The target is a STAS domain-containing protein from Rubinisphaera. Its site combines helices and loops, with nonpolar side chains lying beside acidic ones.

Target sequence: MSEYTKNFQPFYFSLEPNGKIAVVRFKHPRLSEEDNIEQLGFELMHIVDQLGYNQIILSMKGVEWVTSSILGKLIHLHRHLQRINGELALCELAPGVVDVMETSRLHTYFCILPGVEESIAQFETEK

Starting nanobody (VHH): QVQLVESGGGLVQAGGSLRLSCAASRRSRFIYVMAWFRQAPGKEREFVAKINVVLNETTYGDSVKGRFTISRDNAEYLVYLQMDSLKPEDTAVYYCAASTRLRASDSPEDYDYWGQGTQVTVSS

Predicted complex (target, then binder):
């Protein structure tokens, strides 16, 4: 674990480095309008802007509900990564989150995979 | 543009087994459900089995439960249909199908890509 990773203590998730890949695990079962959405956005962008990762896996395990405002922050992160030729994958989606992704048509926008191992393999096969 | 290619069809005696394969294009990361359908002459396409790669769920048509198994190999982007205890009633052209829906149903309308089909003939 690098010194930068030890000093970064996000509220909304834990960060697990895996080589050049940052694995993000959300801490809360609901990500909604009552959360500090701007803090979540800053925490996610910190991974790229300050820690220098350009390959990010968002593990949604245990997250049962997300709102459109939270999805907006994920879209922002995705667009940012695209600009720097990075990659974003979402995985371990609960059925309720799957429904939201399909209703919002984000399933054709985000890379959605079964789990963290599959997502790592996907990033390693796309050079 | 996803391309699906089936293989493994053929002639088999009742009680026998066959394994069908479907190779899907690696270019589309947005294929979330893969399925097998079959069509006997003069009949409509019948749902056989599907696998949801995001939810890791399999579903089978009533006529094949317990005899057929759908599986996949992520490293090869392959989907298989293992067909055991085959009956003459299983004779049909078998089609591989793929959907960009996260929750595709048993209905052919939910599937965006189709293979050309492979013939399975089960003799009595």
């Amino acid at each position: 674990m690098s010194e930068y990773t030890k000093n970064f203590q996000p509220f909304y998730f834990s960060l697990e480095p895996n080589g050049k890949i940052a694995v993000v695990r959300f801490k809360h079962p609901r990500l909604s309008e009552e959360d500090n959405i701007e803090q979540l956005g800053f925490e996610l962008m910190h991974i790229v802007d300050q820690l220098g990762y350009n390959q990010i896996i968002l593990s949604m395990k245990g997250v049962e509900w997300v709102t459109s405002s939270i999805l907006g922050k994920l879209i922002h992160l995705h667009r940012h990564l695209q600009r720097i030729n990075g990659e974003l994958a979402l995985c371990e989606l609960a059925p309720g989150v799957v429904d939201v992704m399909e209703t919002s048509r984000l399933h054709t926008y985000f890379c959605i995979l079964p789990g963290v191992e599959e997502s790592i393999a996907q990033f390693e096969t796309e050079k | 543009q996803v391309q699906l290619v089936e293989s493994g069809g053929g002639l088999v005696q009742a009680g026998g087994s066959l394994r069908l394969s479907c190779a899907a294009s690696r270019r589309s990361r947005f294929i979330y459900v893969m399925a097998w359908f079959r069509q006997a002459p003069g009949k409509e396409r019948e749902f056989v089995a599907k696998i949801n790669v995001v939810l890791n769920e399999t579903t089978y048509g009533d006529s094949v439960k317990g005899r057929f198994t759908i599986s996949r190999d992520n490293a090869e982007y392959l989907v298989y249909l293992q067909m055991d205890s085959l009956k003459p009633e299983d004779t049909a052209v078998y089609y591989c199908a793929a959907s960009t829906r996260l929750r595709a149903s048993d209905s052919p309308e939910d599937y965006d890509y189709w293979g050309q089909g492979t013939q399975v003939t089960v003799s009595s």

All structures and binding effects described here are inferred by computation, not observed in experiments. Numbering is sequential along each chain, with no antibody scheme. Each round changes the incumbent, the best nanobody so far; CDR1, CDR2 and CDR3 are its binding loops.

## Round 1: positions 26 and 100

The changes are R to H at position 26 (CDR1) and T to V at position 100 (CDR3). Neither old residue has assignable contacts, because the starting design cannot be placed reliably on the target. Predicted affinity decreases, and both changes are dropped. Placement stays uncertain, leaving no structural explanation.

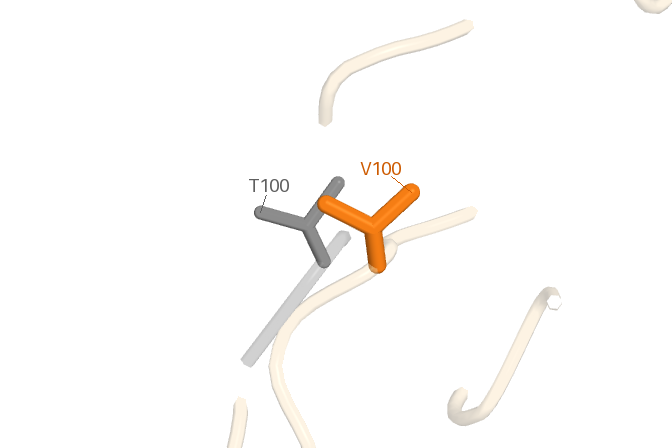
T to V at position 100, with no target residue near enough to draw; close-ups show old side chains in gray, new ones in orange and target residues in blue. Dashes in these pictures mark polar contacts in a single prediction; the text counts only contacts that most of the models share.

## Round 2: positions 53 and 101

Still without defined contacts, the nanobody receives V to I at position 53 (CDR2) and R to S at position 101 (CDR3). The calculation favors this pair, giving a new incumbent. An interface emerges: I53 rests against target P114, and S101 hydrogen-bonds to target E102. Serine may fit where arginine is too long, though either change could be responsible.

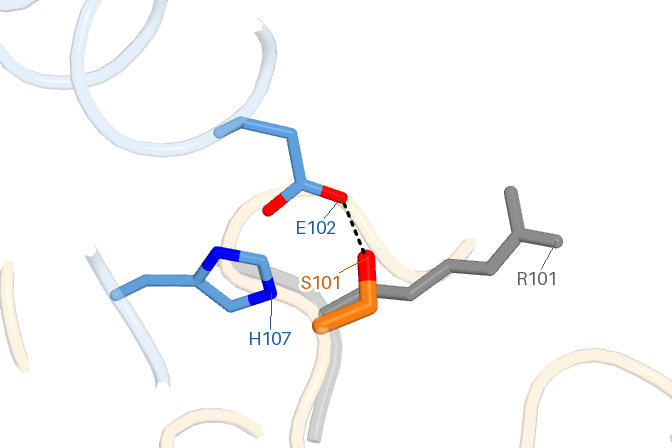
R to S at position 101, with target E102 and H107.

## Round 3: positions 101 and 102

S to T at position 101 accompanies L to R at position 102. S101 and the backbone of L102 both hydrogen-bond to target E102, while the leucine lies against target V98, E102 and H107. The variant is a far poorer predicted binder and is discarded. It has no dependable placement, perhaps because arginine brings charge to a partly nonpolar patch, or because threonine's methyl crowds the site.

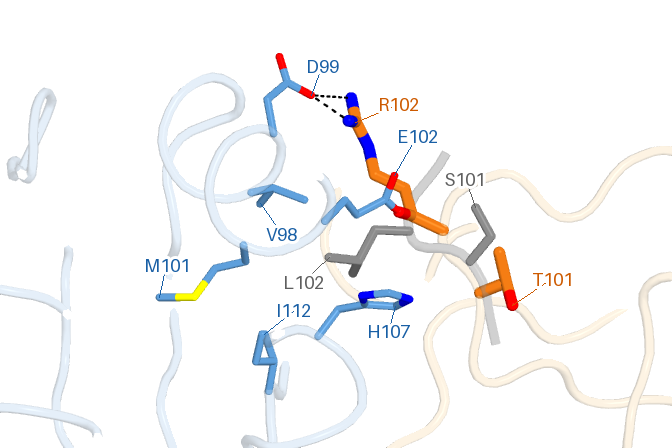
S to T at position 101 and L to R at position 102, with target V98, M101, E102 and H107.

## Round 4: positions 54 and 101

Next come V to A at position 54 (CDR2) and S to L at position 101. V54 contacts target I112, and S101 bonds to target E102. Predicted affinity falls sharply, so the incumbent stands. No new contacts can be trusted, but alanine offers less nonpolar surface and leucine lacks serine's hydroxyl; either loss might matter.

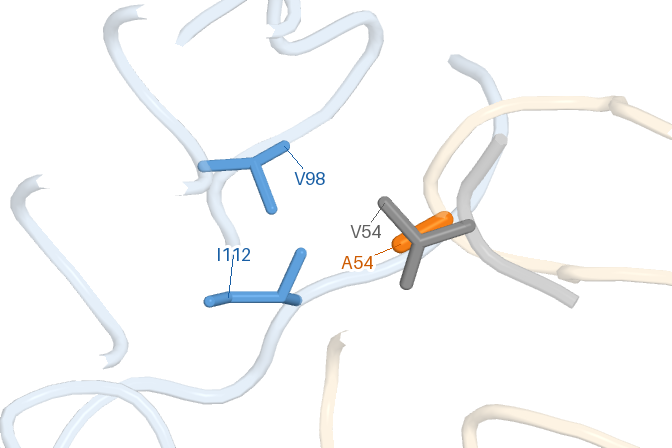
V to A at position 54, with target V98 and I112.

## Round 5: positions 32 and 53

Y to F at position 32 (CDR1) is paired with I to G at position 53. Y32 lies against target H107 and I112 and hydrogen-bonds to the H107 backbone; I53 meets target P114. The calculation strongly disfavors the pair, and neither is kept. The binding arrangement becomes uncertain, plausibly through loss of the tyrosine hydroxyl, the isoleucine side chain, or both.

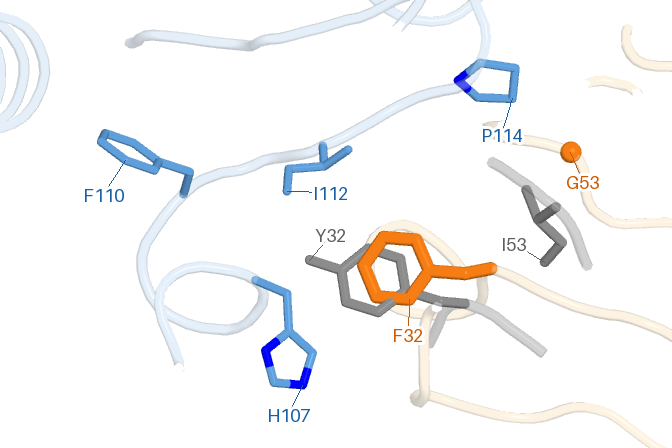
Y to F at position 32 and I to G at position 53, with target H107, F110, I112 and P114.

## Round 6: positions 32 and 54

The changes are Y to E at position 32 and V to D at position 54. Both old residues touch target I112, and Y32 also engages target H107. The pair is predicted to weaken binding greatly and is rejected. No reliable complex results. Two carboxylates would probably be costly to bury against an isoleucine.

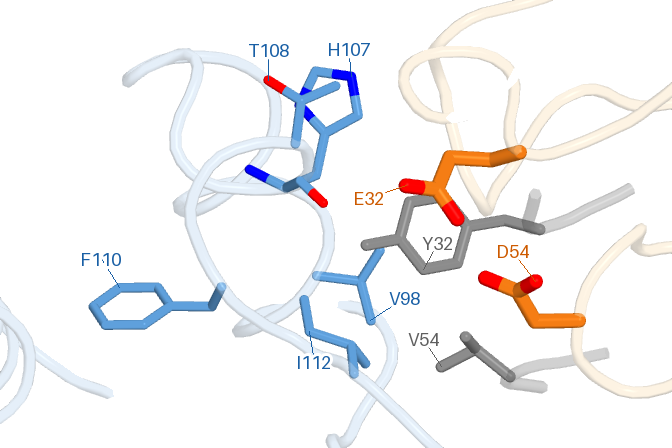
Y to E at position 32 and V to D at position 54, with target V98, H107 and I112.

## Round 7: positions 32 and 102

Y to F at position 32 now joins L to R at position 102, altering two residues that share target H107. Predicted affinity decreases steeply, leaving the incumbent in place. The variant's contacts are unresolved. Both changes have appeared in other disfavored pairs, so the missing hydroxyl and the added charge each remain suspect.

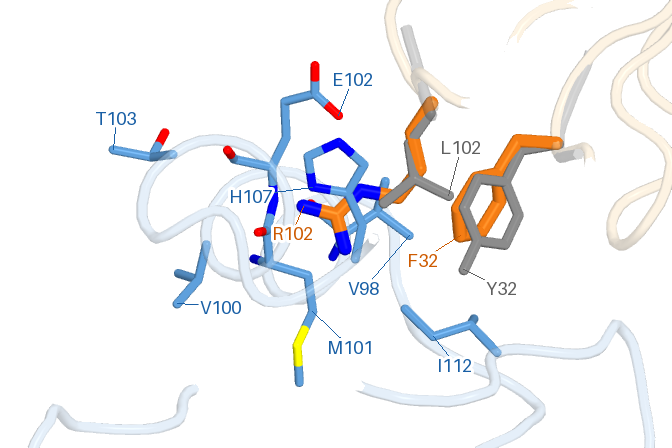
Y to F at position 32 and L to R at position 102, overlaid on the earlier design's pose, with target V98, E102, H107 and I112.

## Round 8: positions 29 and 32

R to K at position 29 (CDR1) comes with Y to F at position 32. R29 touches target C111, and Y32 bonds to the backbone of target H107. This poorer predicted binder is set aside. Its orientation is uncertain; since lysine preserves the charge, the lost hydroxyl is a plausible but unproven cause.

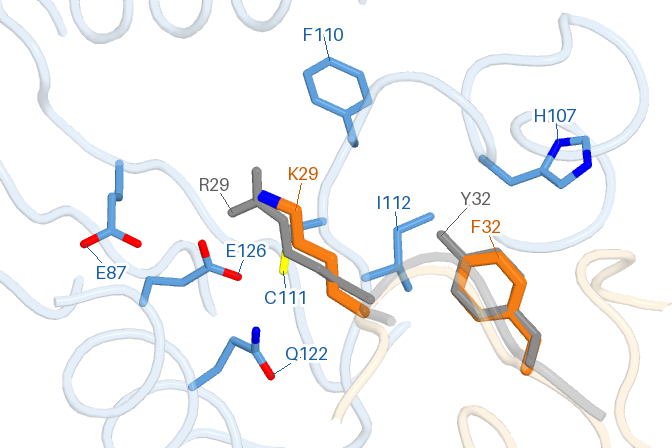
R to K at position 29 and Y to F at position 32, with target H107, C111, I112 and Q122.

## Round 9: positions 53 and 102

This round makes I to W at position 53 and L to Y at position 102. I53 contacts target P114, while L102 contacts target V98, E102 and H107. Binding is predicted to weaken markedly, and both changes are dropped. The nanobody no longer settles convincingly, suggesting that at least one aromatic ring is too bulky.

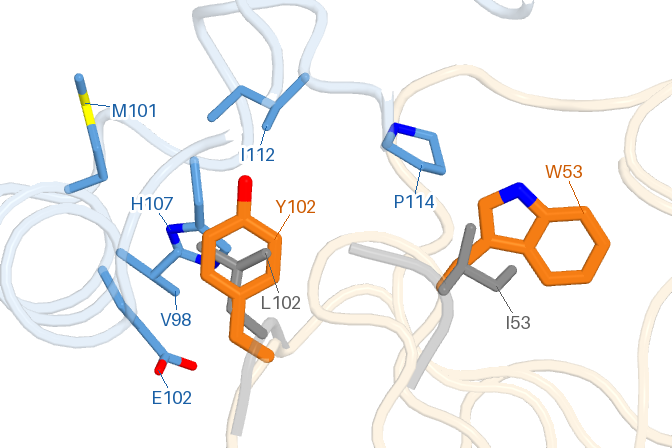
I to W at position 53 and L to Y at position 102, with target V98, E102, H107 and P114.

## Round 10: positions 32 and 101

Y to F at position 32 is combined with S to R at position 101. The old side chains hydrogen-bond to the target's H107 backbone and E102, respectively. The combination is heavily disfavored by the calculation and is not retained. No trustworthy interface remains. Although arginine could pair with glutamate in principle, position 101 may lack room for it.

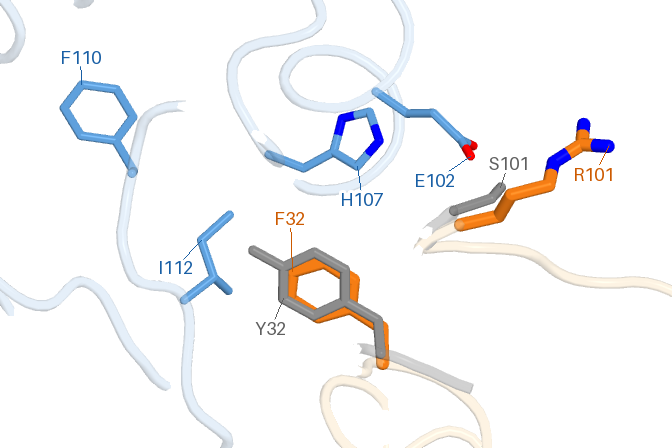
Y to F at position 32 and S to R at position 101, with target E102, H107, F110 and I112.

## Round 11: positions 29 and 30

CDR1 receives R to L at position 29 and F to H at position 30, where the old residues touch target C111 and T108, respectively. Predicted affinity increases, and the variant becomes the incumbent. L29 meets target Q122, while H30 keeps the T108 contact and hydrogen-bonds to the backbone of target F110. A ring that both packs and bonds may help, but its contribution cannot be separated from leucine's.

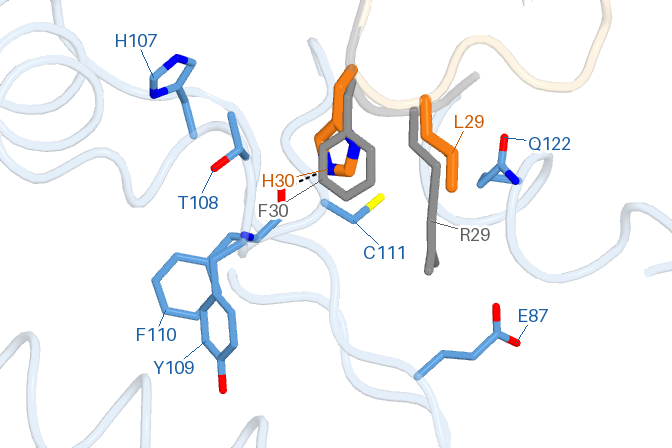
R to L at position 29 and F to H at position 30, with target T108, F110, C111 and Q122.

## Round 12: positions 26 and 103

R to H at position 26 accompanies R to V at position 103 (CDR3). R26 has no persistent target contact, whereas R103 forms a salt bridge with target D99. Predicted affinity is essentially unchanged, so the incumbent stays. H26 also lacks a steady partner, V103 leans on target E102, and binder L102 gains contact with target M101. The new packing may offset the lost salt bridge.

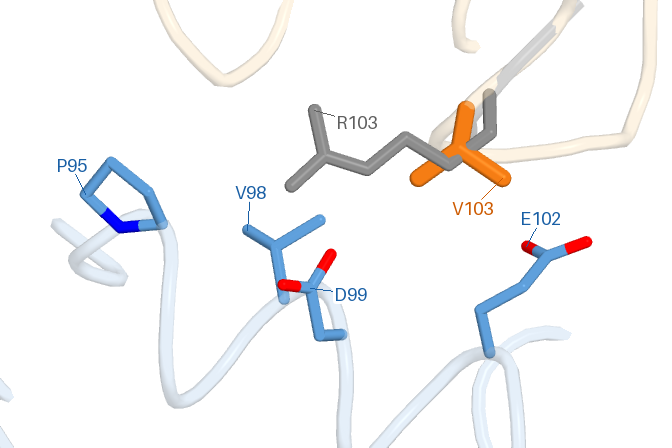
R to V at position 103, with target P95, V98, D99 and E102.

## Round 13: positions 52 and 56

CDR2 takes N to Q at position 52 and N to Q at position 56. Neither asparagine touches the target consistently. The result is a better predicted binder, and both changes carry forward. Q52 grazes target V98, Q56 grazes target P114, and binder L102 reaches target M101. Such light contacts explain little, though the longer side chains may subtly reseat the loops.

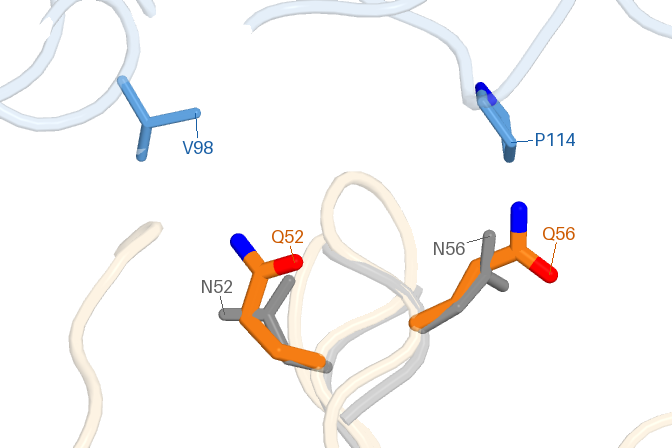
N to Q at positions 52 and 56, with target V98 and P114.

## Round 14: positions 27 and 55

The changes are R to Q at position 27 (CDR1) and L to M at position 55 (CDR2). R27 just brushes target E126, and L55 covers target P95 and V98. The calculation disfavors the pair, and the incumbent holds. Q27 has no stable partner, M55 keeps leucine's contacts, and binder L102 loses target M101. Altered packing or reduced attraction to E126 could account for the decline.

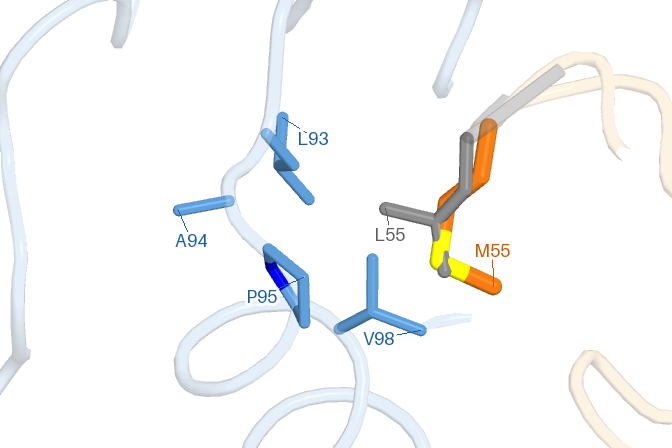
L to M at position 55, with target L93, A94, P95 and V98.

## Round 15: positions 54 and 103

V to I at position 54 is paired with R to L at position 103. V54 touches target I112, and R103 makes its salt bridge with target D99. These changes are predicted to strengthen binding, and both are kept. I54 spans target I112, L113 and P114, while L103 lies against target E102. A similar exchange at position 103 accompanies a neutral result in round 12, which points to isoleucine's wider reach, although leucine may contribute too.

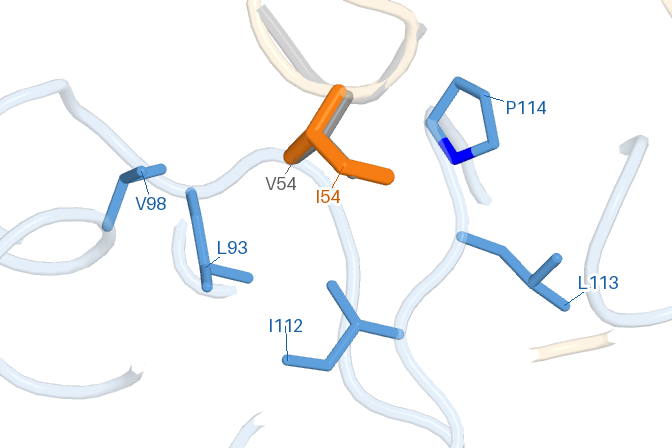
V to I at position 54, with target I112, L113 and P114.

## What the target asks of a binder

The best design overall is the incumbent after round 15: QVQLVESGGGLVQAGGSLRLSCAASRRSLHIYVMAWFRQAPGKEREFVAKIQIILQETTYGDSVKGRFTISRDNAEYLVYLQMDSLKPEDTAVYYCAASTSLLASDSPEDYDYWGQGTQVTVSS

It carries the changes from rounds 2, 11, 13 and 15, has a confidently modelled interface, and is a far better predicted binder than the start.

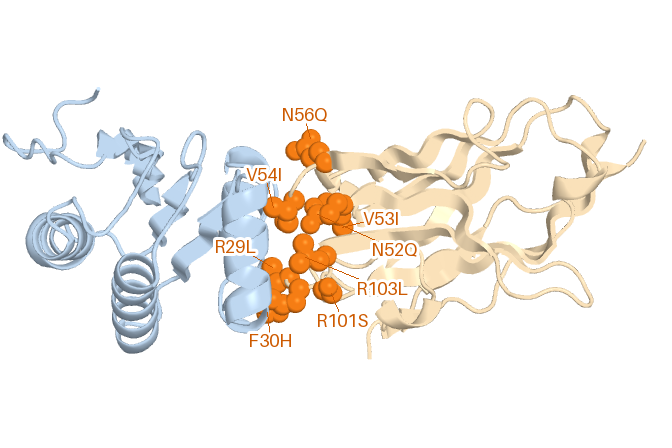
The final complex, with the target in pale blue, the binder in pale orange and side chains that differ from the start as orange spheres.

The predictions favor medium-sized aliphatic side chains over the target's nonpolar surface: binder I54 on I112, L113 and P114, binder L55 on P95 and V98, and binder L102 on V98 and M101 as well as E102 and H107. Further packing comes from L29 against target C111 and Q122, H30 against target T108, and L103 against target E102. The salt bridge to target D99 appears dispensable. Neither H30's hydrogen bond nor I53's earlier contact features in the final interface.

The favored polar pattern includes a tyrosine at position 32, bonding to the backbone of target H107, and a small serine at position 101, bonding to target E102. The backbones of binder T100 and L102 also bond to H107 and E102, respectively. The binder's framework residue N74, never varied, hydrogen-bonds to target E118.

The calculations disfavor variants that remove the hydroxyl at binder position 32, enlarge position 101, shrink position 53 or 54, put charge at 32, 54 or 102, or place large aromatics at 53 and 102. Because every round makes its changes in pairs, each single-position preference remains an inference.